# Substitutions in a minibinder against a prohead protease

The target is the prohead protease of Clostridium estertheticum, or possibly one domain of it.

Target sequence: MININDFIEETLKTINVPIRFQIYDEDETTYITYLQYLGQNEKFSEDVEEIKGHYVQINVFSLGDYTDIVTKVELLMKEADFKKTNETDLYEEKTHYFHKGLRYFYAEDLTI

Starting binder sequence: MSEYQKLLDRYPEYSPPERANISILLEAVENGISLEEVEAQAREFGDAFKQIMEDLRELAAAQ

Structure prediction before any mutation:
């Protein structure tokens, strides 16, 4: 069984901004956090005997234009076989950070 | 906006990643994930979320 956090960091390692598990200090113009979340779509169970499902969210936070970073995240996650399931766009008025939330699913084959 | 998501209005001091993490947990409660599981993940996120989880428990008990 893989360590999904290590896999996410390896997948995104060529992106030239800080990438952190869950929480980050806001000293950077652009940064990425990621986490595993409790998946609502798994009430019918994507975990069959030979497959383990992983639900992750990638958050891109930026004071400015994050378009190039988001494009890179989407490309790298797709190349690593993460399936994009959702996205959100928010603006944090108190901190002036733009926030792109990207949700992914990864099906781990336990027979390998 | 659900009653659970309105709890974030009580915590203007949360950073952008803190708000994102908690919003995901409040969504999980709305979708039927147990409070026990949600509280366990909130503790993994950090002690800063202890009070909002107490608020959530009180709100859920009033349902």
């Amino acid at each position: 069984m893989i360590n999904i956090n290590d896999f996410i960091e390896e997948t995104l390692k060529t992106i030239n901004v800080p990438i952190r598990f869950q929480i980050y200090d806001e000293d950077e113009t652009t940064y990425i956090t990621y986490l595993q979340y409790l998946g609502q779509n798994e009430k019918f169970s994507e975990d069959v005997e030979e497959i383990k499902g992983h639900y992750v969210q990638i958050n891109v936070f930026s004071l400015g234009d994050y378009t190039d970073i988001v494009t890179k995240v989407e490309l790298l996650m797709k190349e690593a076989d993460f399936k994009k399931t959702n996205e959100t766009d928010l603006y944090e008025e108190k901190t002036h950070y733009f926030h792109k939330g990207l949700r992914y699913f990864y099906a781990e084959d336990l027979t390998i | 906006m659900s009653e659970y998501q309105k709890l974030l209005d009580r915590y203007p001091e949360y950073s952008p990643p803190e708000r994102a993490n908690i919003s995901i947990l409040l969504e999980a409660v709305e979708n039927g994930i147990s409070l026990e599981e949600v509280e366990a993940q909130a503790r993994e996120f950090g002690d800063a979320f202890k009070q909002i989880m107490e608020d959530l428990r009180e709100l859920a008990a009033a349902q």

All structures and binding outcomes here are computer predictions, and none has been measured.

Design 1. The change is P12E+E27N+E44D, and the predicted verdict is strongly destabilizing for binding. In the starting binder, which serves as the first template, loop residue P12 rests against target K94, and E27 on helix 2 forms a salt bridge with target R103. E44 on helix 3 only grazes the target. The variant has no reliable bound structure, so its new contacts are unknown. Asparagine is shorter than glutamate and uncharged, which makes loss of the salt bridge a plausible cause, though the three substitutions cannot be judged separately.

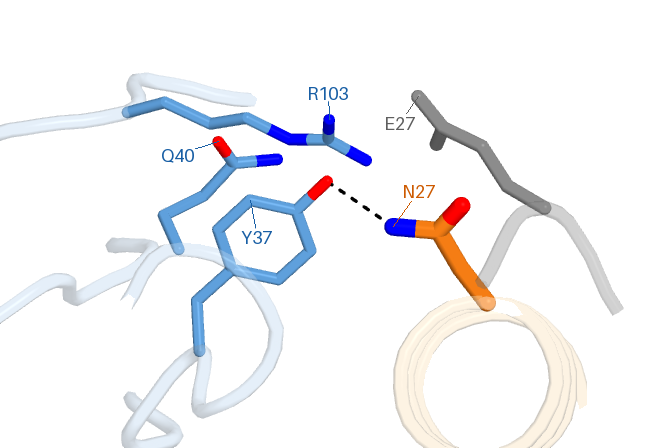
E27N near target Y37, Q40 and R103, with the old side chain in gray, the new one in orange and target residues in blue. Each close-up shows one of several predicted models, with close polar atoms joined by dashes; the text goes by what most predictions agree on, which may be fewer bonds.

Design 2. With P16I+P17S+N21M, modelled engagement of the target wanes sharply. All three positions lie on helix 2. In the template, P16 sits against target F61, E92, T95 and Y97, P17 against target Y31 and F61, and N21 hydrogen-bonds to the backbone of target Q22. The variant cannot be placed with confidence. Proline offers a compact nonpolar ring that stacks well on aromatic side chains and suits the first turn of a helix, so replacing both prolines may cost packing and local shape together.

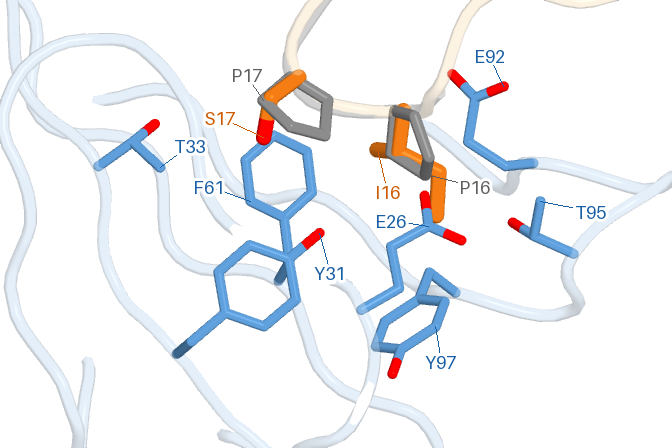
P16I and P17S, overlaid on the template's pose, with target Y31, F61, E92, T95 and Y97.

Design 3. A20V+E44L+F45N likely makes a much looser binder than the template. Binder A20, on helix 2, lightly brushes target N59, F61 and H99, while F45 on helix 3 lies against target Q22 and L35. Its neighbour E44 contributes little contact. No dependable complex emerges for the variant. Asparagine would trade the broad nonpolar face of F45 for a small polar group, and valine may be too bulky where alanine already reaches the target's strands.

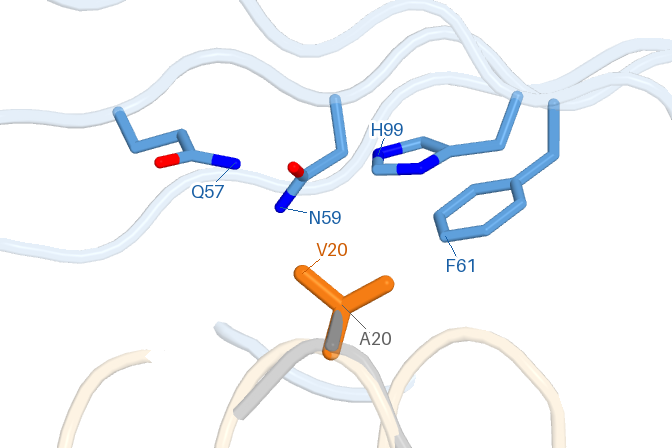
A20V beside target Q57, N59, F61 and H99.

Design 4. For I24V+I33K, the verdict is a predicted stabilization of binding. On helix 2, I24 contacts target L35, Y37 and Q57. Valine, one carbon smaller, keeps L35 and Y37 and gives up Q57. In the following loop, K33 leans on target L38 as isoleucine did, presumably through the nonpolar stem of the lysine. Binder P17 also gains contact with target T33. The smaller residue at 24 may let the helix settle differently on the strands, but either substitution could account for the gain. Both are carried into the new template.

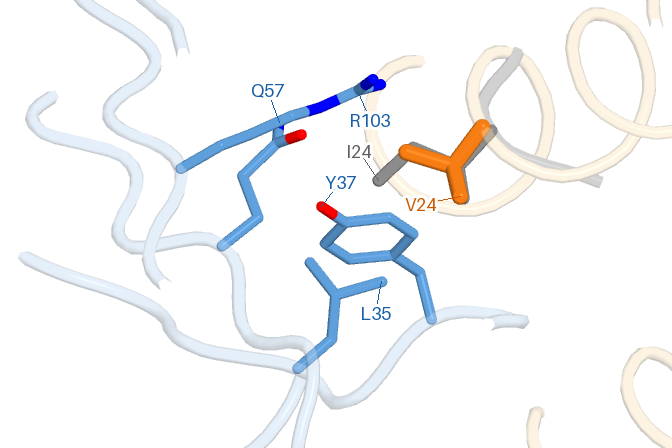
I24V with target L35, Y37, Q57 and R103.

Design 5. Target engagement by the R19K+E27R+F45H variant is predicted to fall steeply. Helix 2 of the template makes salt bridges from R19 to target E92 and from E27 to target R103, and F45 covers target Q22 and L35. The variant's binding mode is unresolved. Arginine at 27 would face a like charge, an obvious candidate for the loss. Lysine at 19 keeps its charge but lacks arginine's forked hydrogen-bonding end, and histidine is a smaller, more polar ring than phenylalanine.

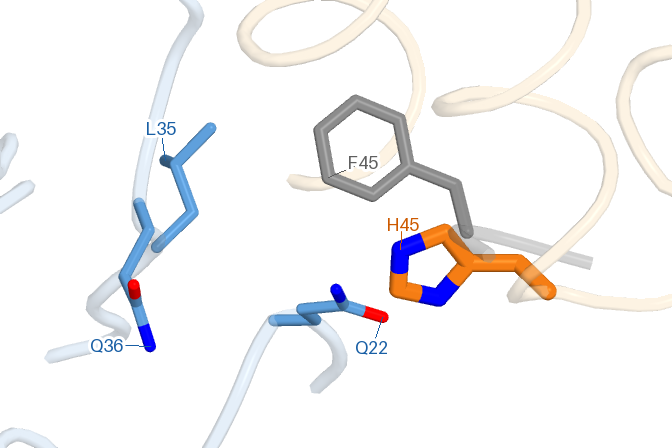
F45H, overlaid on the template's pose, with target Q22, L35 and Q36.

Design 6. Relative to the template, P12A+Q41T+F45S is expected to bind far more loosely. Binder Q41, on helix 3, hydrogen-bonds to the backbone of target Q36 and touches target L38. P12 meets target K94, and F45 meets target Q22 and L35. No trustworthy pose is found for the variant. Each new side chain is smaller than the old one, so threonine may fall short of the target backbone while alanine and serine leave surface uncovered.

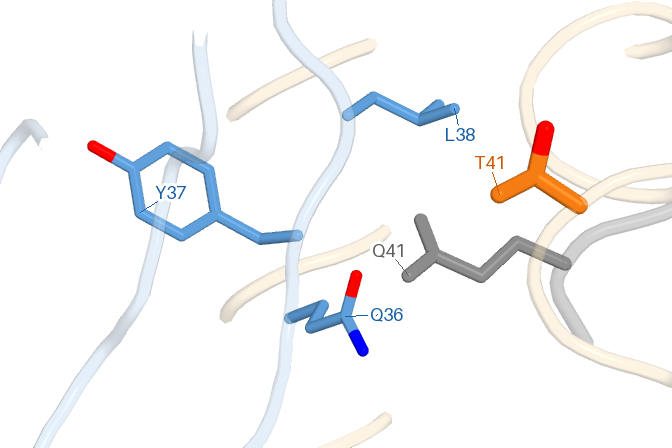
Q41T, overlaid on the template's pose, with target Q36, Y37 and L38.

Design 7. The change N21L+I22L+S34P is computed to be stabilizing for binding. In the current template, N21 on helix 2 makes only glancing contact with the target, whereas leucine fits against target Q22 and L35. Binder positions 22 (helix 2) and 34 (loop) make no lasting contact before or after. Elsewhere, binder P17 gains target Y24, and binder E18 and F45 gain target I23. The P12 contact with target K94, the P17 contact with target T33 and the Q41 hydrogen bond are lost. Nonpolar packing by L21 is the most direct explanation, although the other two substitutions may help by shaping the binder. All three join the template.

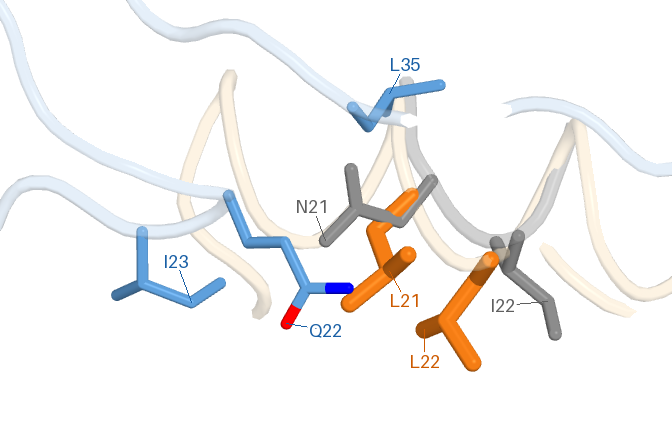
N21L and I22L, shown with target Q22, I23 and L35.

Design 8. Under K33L+Q41F, predicted engagement weakens greatly. In this template, binder loop residue K33 rests on target N41, and binder Q41 has no persistent partner. The variant yields no credible complex, and these sparse contacts do not explain so large a drop. Both substitutions replace flexible polar side chains with hydrophobic ones, which may be a poor match for the largely polar target loop nearby.

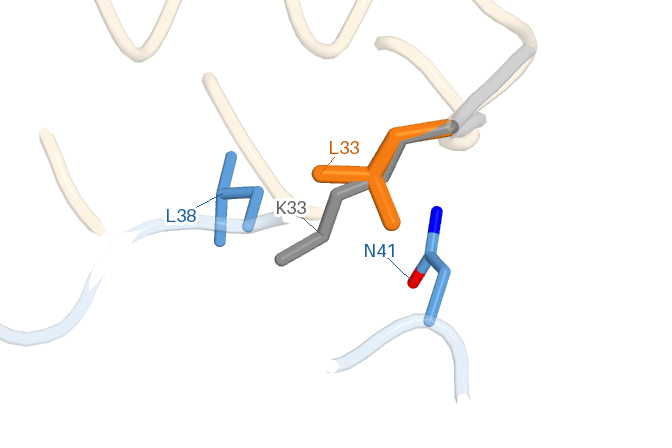
K33L, overlaid on the template's pose, with target L38 and N41.

Design 9. A20V+E27D+F45L probably leaves the binder much looser than the template. Binder A20 skims target L35, N59, F61 and H99, E27 pairs with target R103, and F45 now lies against target I23. The variant's position on the target is uncertain. Two of the substitutions look conservative, yet aspartate has less reach than glutamate, and leucine lacks the flat ring of phenylalanine. Geometry may matter as much as chemical class here, though valine at 20 could also be responsible.

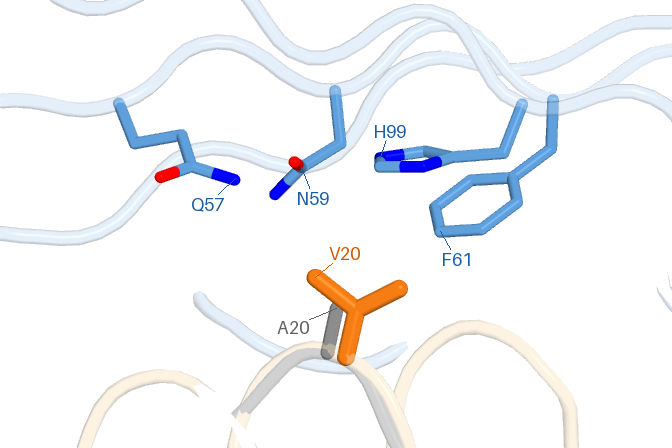
A20V next to target Q57, N59, F61 and H99.

Design 10. With P16R+A28S, the predicted verdict is heavily destabilizing. P16 is nestled among target F61, E92, T95 and Y97, while A28, farther along helix 2, has no regular contact with the target. No reliable pose is obtained. Arginine might seem a good partner for target E92, but binder R19 already fills that role, and a long charged chain is unlikely to reproduce proline's fit against the aromatic rings. Position 16 is the likelier cause, though an effect of serine on the helix cannot be excluded.

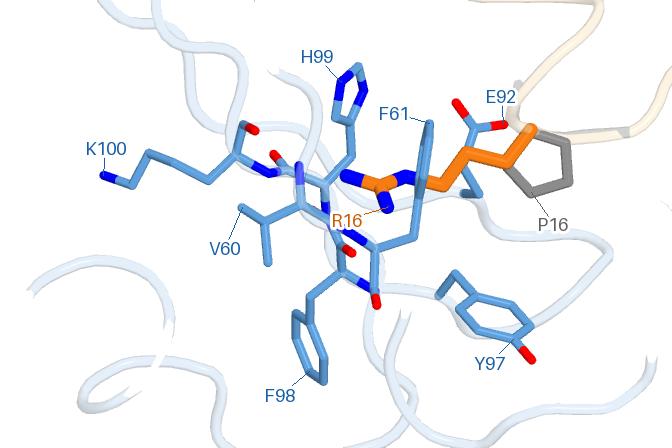
P16R, overlaid on the template's pose, with target F61, E92, Y97 and H99.

Design 11. Computed engagement by the P17F+E27V+V38I variant drops markedly. In the template, P17 is tucked against target Y24, Y31 and F61, E27 bridges to target R103, and V38 on helix 3 makes no stable target contact. The variant finds no convincing placement. Phenylalanine could in principle stack with those aromatic residues, but it may be too large for a space that fits proline. Valine at 27 also removes the charge that complements R103.

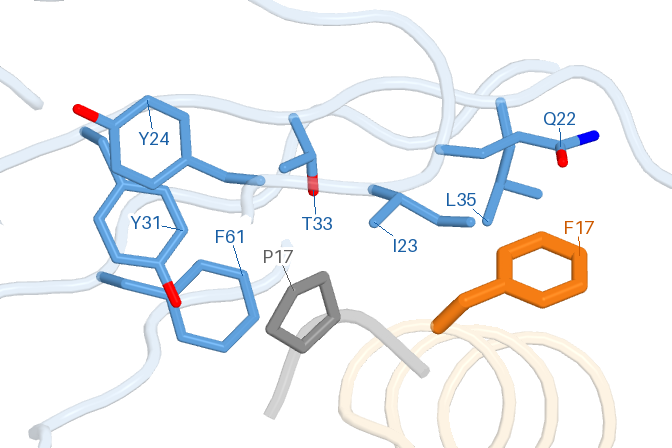
P17F among target I23, Y24, Y31, T33 and F61.

Design 12. R19S+L21F+F45M is predicted to give a far looser binder. The template pairs R19 with target E92, L21 with target Q22 and L35, and F45 with target I23. The new contacts cannot be read, because the modelled complex is unreliable. Serine cannot maintain the salt bridge, phenylalanine may crowd the site that leucine fills, and methionine replaces a rigid ring with a flexible chain. Any of these could contribute.

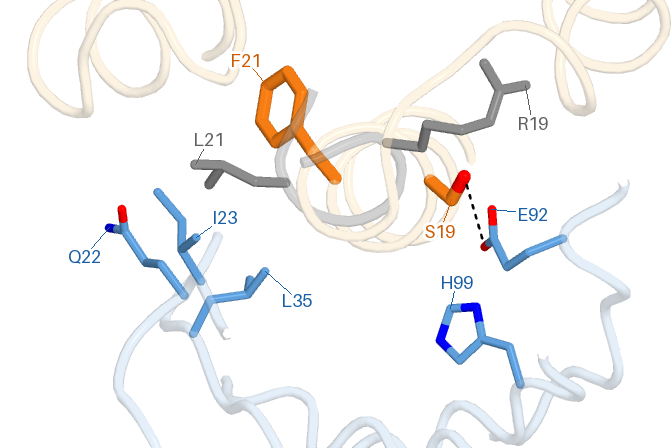
L21F and R19S with target Q22, I23, L35, E92 and H99.

Design 13. The change E13I+P17A+A20V is modelled as strongly destabilizing for binding. Here the variant has a pose that can be inspected. Binder loop residue 13 loses its faint contact with target K94. Alanine at 17 keeps target F61 but no longer reaches target Y24 or Y31, valine at 20 presses on target F61, and binder F45 loses target I23. The new valine contact evidently does not offset the losses. One reading, consistent with all three A20V designs, is that extra bulk at 20 disturbs the seating of helix 2, while the smaller residue at 17 covers less aromatic surface.

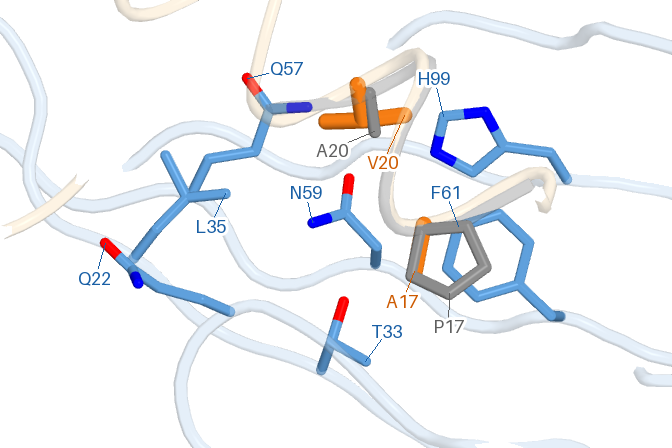
P17A and A20V with target T33, L35, N59, F61 and H99.

Design 14. Engagement is expected to decline severely with P17S+E18D+L21F. These helix 2 positions form a continuous patch in the template: P17 on target Y24, Y31 and F61, E18 on target I23, and L21 on target Q22 and L35. The variant has no well-defined bound arrangement. Serine and aspartate both offer less nonpolar surface than the residues they replace, and phenylalanine may again be oversized. P17S and L21F have each appeared in an earlier weakened design, but neither has been tested alone.

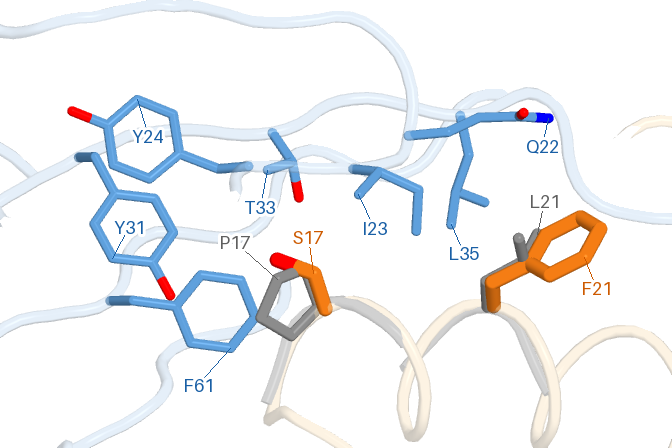
P17S and L21F, overlaid on the template's pose, with target Q22, Y24, Y31, L35 and F61.

Design 15. L26A+I52P+R57K likely makes a tighter binder than the template. Binder position 26 is on helix 2, positions 52 and 57 are on helix 4, and none holds a steady target contact before or after. The differences appear elsewhere. Binder P12 regains target K94, L21 adds target I23, and K33 hydrogen-bonds to the backbone of target G39, while P17 loses target Y24 and F45 loses target I23. Direct contacts by the new residues do not explain the gain, which may come from a shift in how the helices pack together. The three substitutions are carried forward.

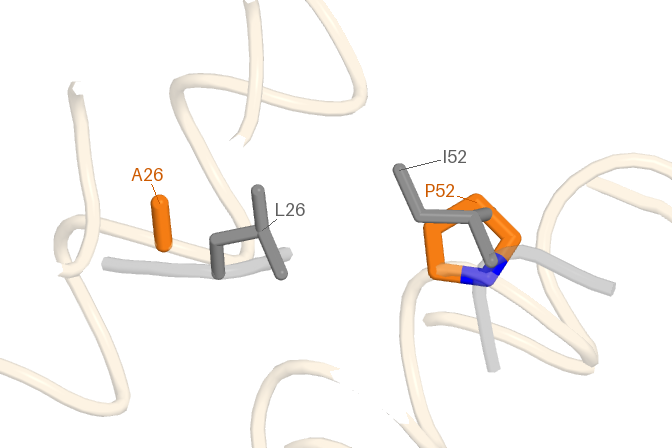
L26A and I52P, with no target residue close enough to be drawn.

Design 16. For E18K+L21I+V24N, the verdict is a large predicted loss of binding. On helix 2, K18 packs against target I23, which glutamate only brushed. Isoleucine at 21 keeps target Q22 and I23 but loses target L35. Asparagine at 24 exchanges packing on target L35 and Y37 for hydrogen bonds to target Q57 and R103. Binder E37 and Q41 gain target L38, and P12 loses target K94. The new contacts do not rescue the design, which suggests that nonpolar cover over target L35 and Y37 is worth more than polar bonds that must compete with water. The template is unchanged.

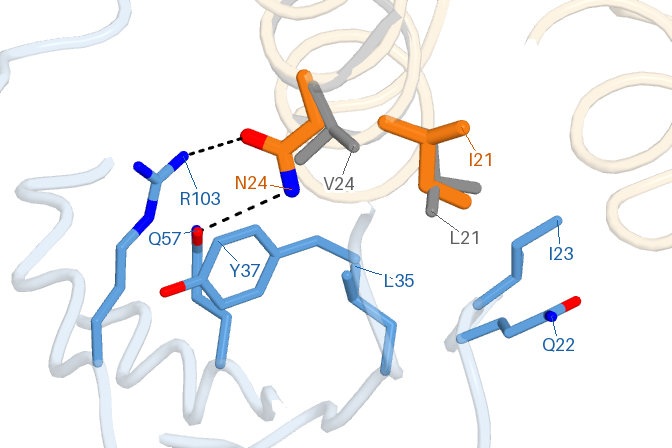
V24N and L21I with target Q22, I23, L35, Y37, Q57 and R103.

The best design overall is design 15, which carries N21L+I22L+I24V+L26A+I33K+S34P+I52P+R57K. Its interface is modelled with confidence, and it is predicted to bind far better than the starting binder.

Final binder sequence: MSEYQKLLDRYPEYSPPERALLSVLAEAVENGKPLEEVEAQAREFGDAFKQPMEDLKELAAAQ

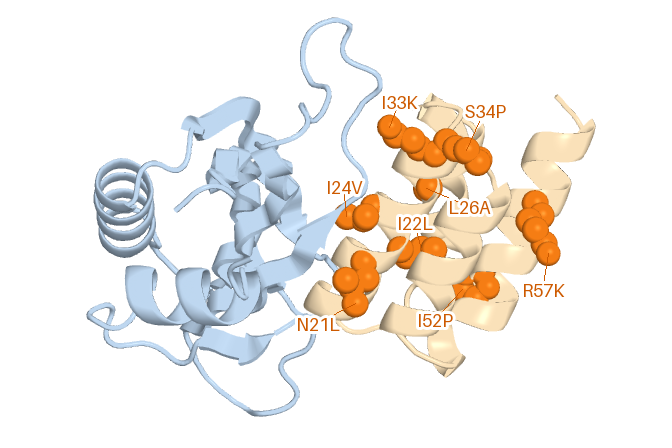
The whole final complex, with the target in pale blue, the binder in pale orange and side chains that differ from the start as orange spheres.

Against this target, the predictions favor a binder whose helix 2 lays compact nonpolar side chains across the strands. Binder P16 and P17 cover the aromatic patch of target Y31, F61 and Y97, with a small alanine beside them at 20. Leucine at 21 and valine at 24 share target L35, and reach target Q22, I23 and Y37 between them. Salt bridges flank this core, from binder R19 to target E92 and from binder E27 to target R103.

At the edges, the favored residues are lysine at 33, against target L38, G39 and Q40, and phenylalanine at 45, against the target's Q22 loop. Binder P12 on target K94 and the bond from binder Q41 to the backbone of target Q36 are present in the final model, but come and go among the improved designs. Positions away from the interface are also worth varying.

The predictions disfavor replacing P16, P17 or F45, enlarging A20, placing an aromatic or beta-branched residue at 21, making 24 polar, and changing the charge or reach of either salt-bridging residue. Because every design combines substitutions, these preferences are inferences from recurring patterns and modelled contacts.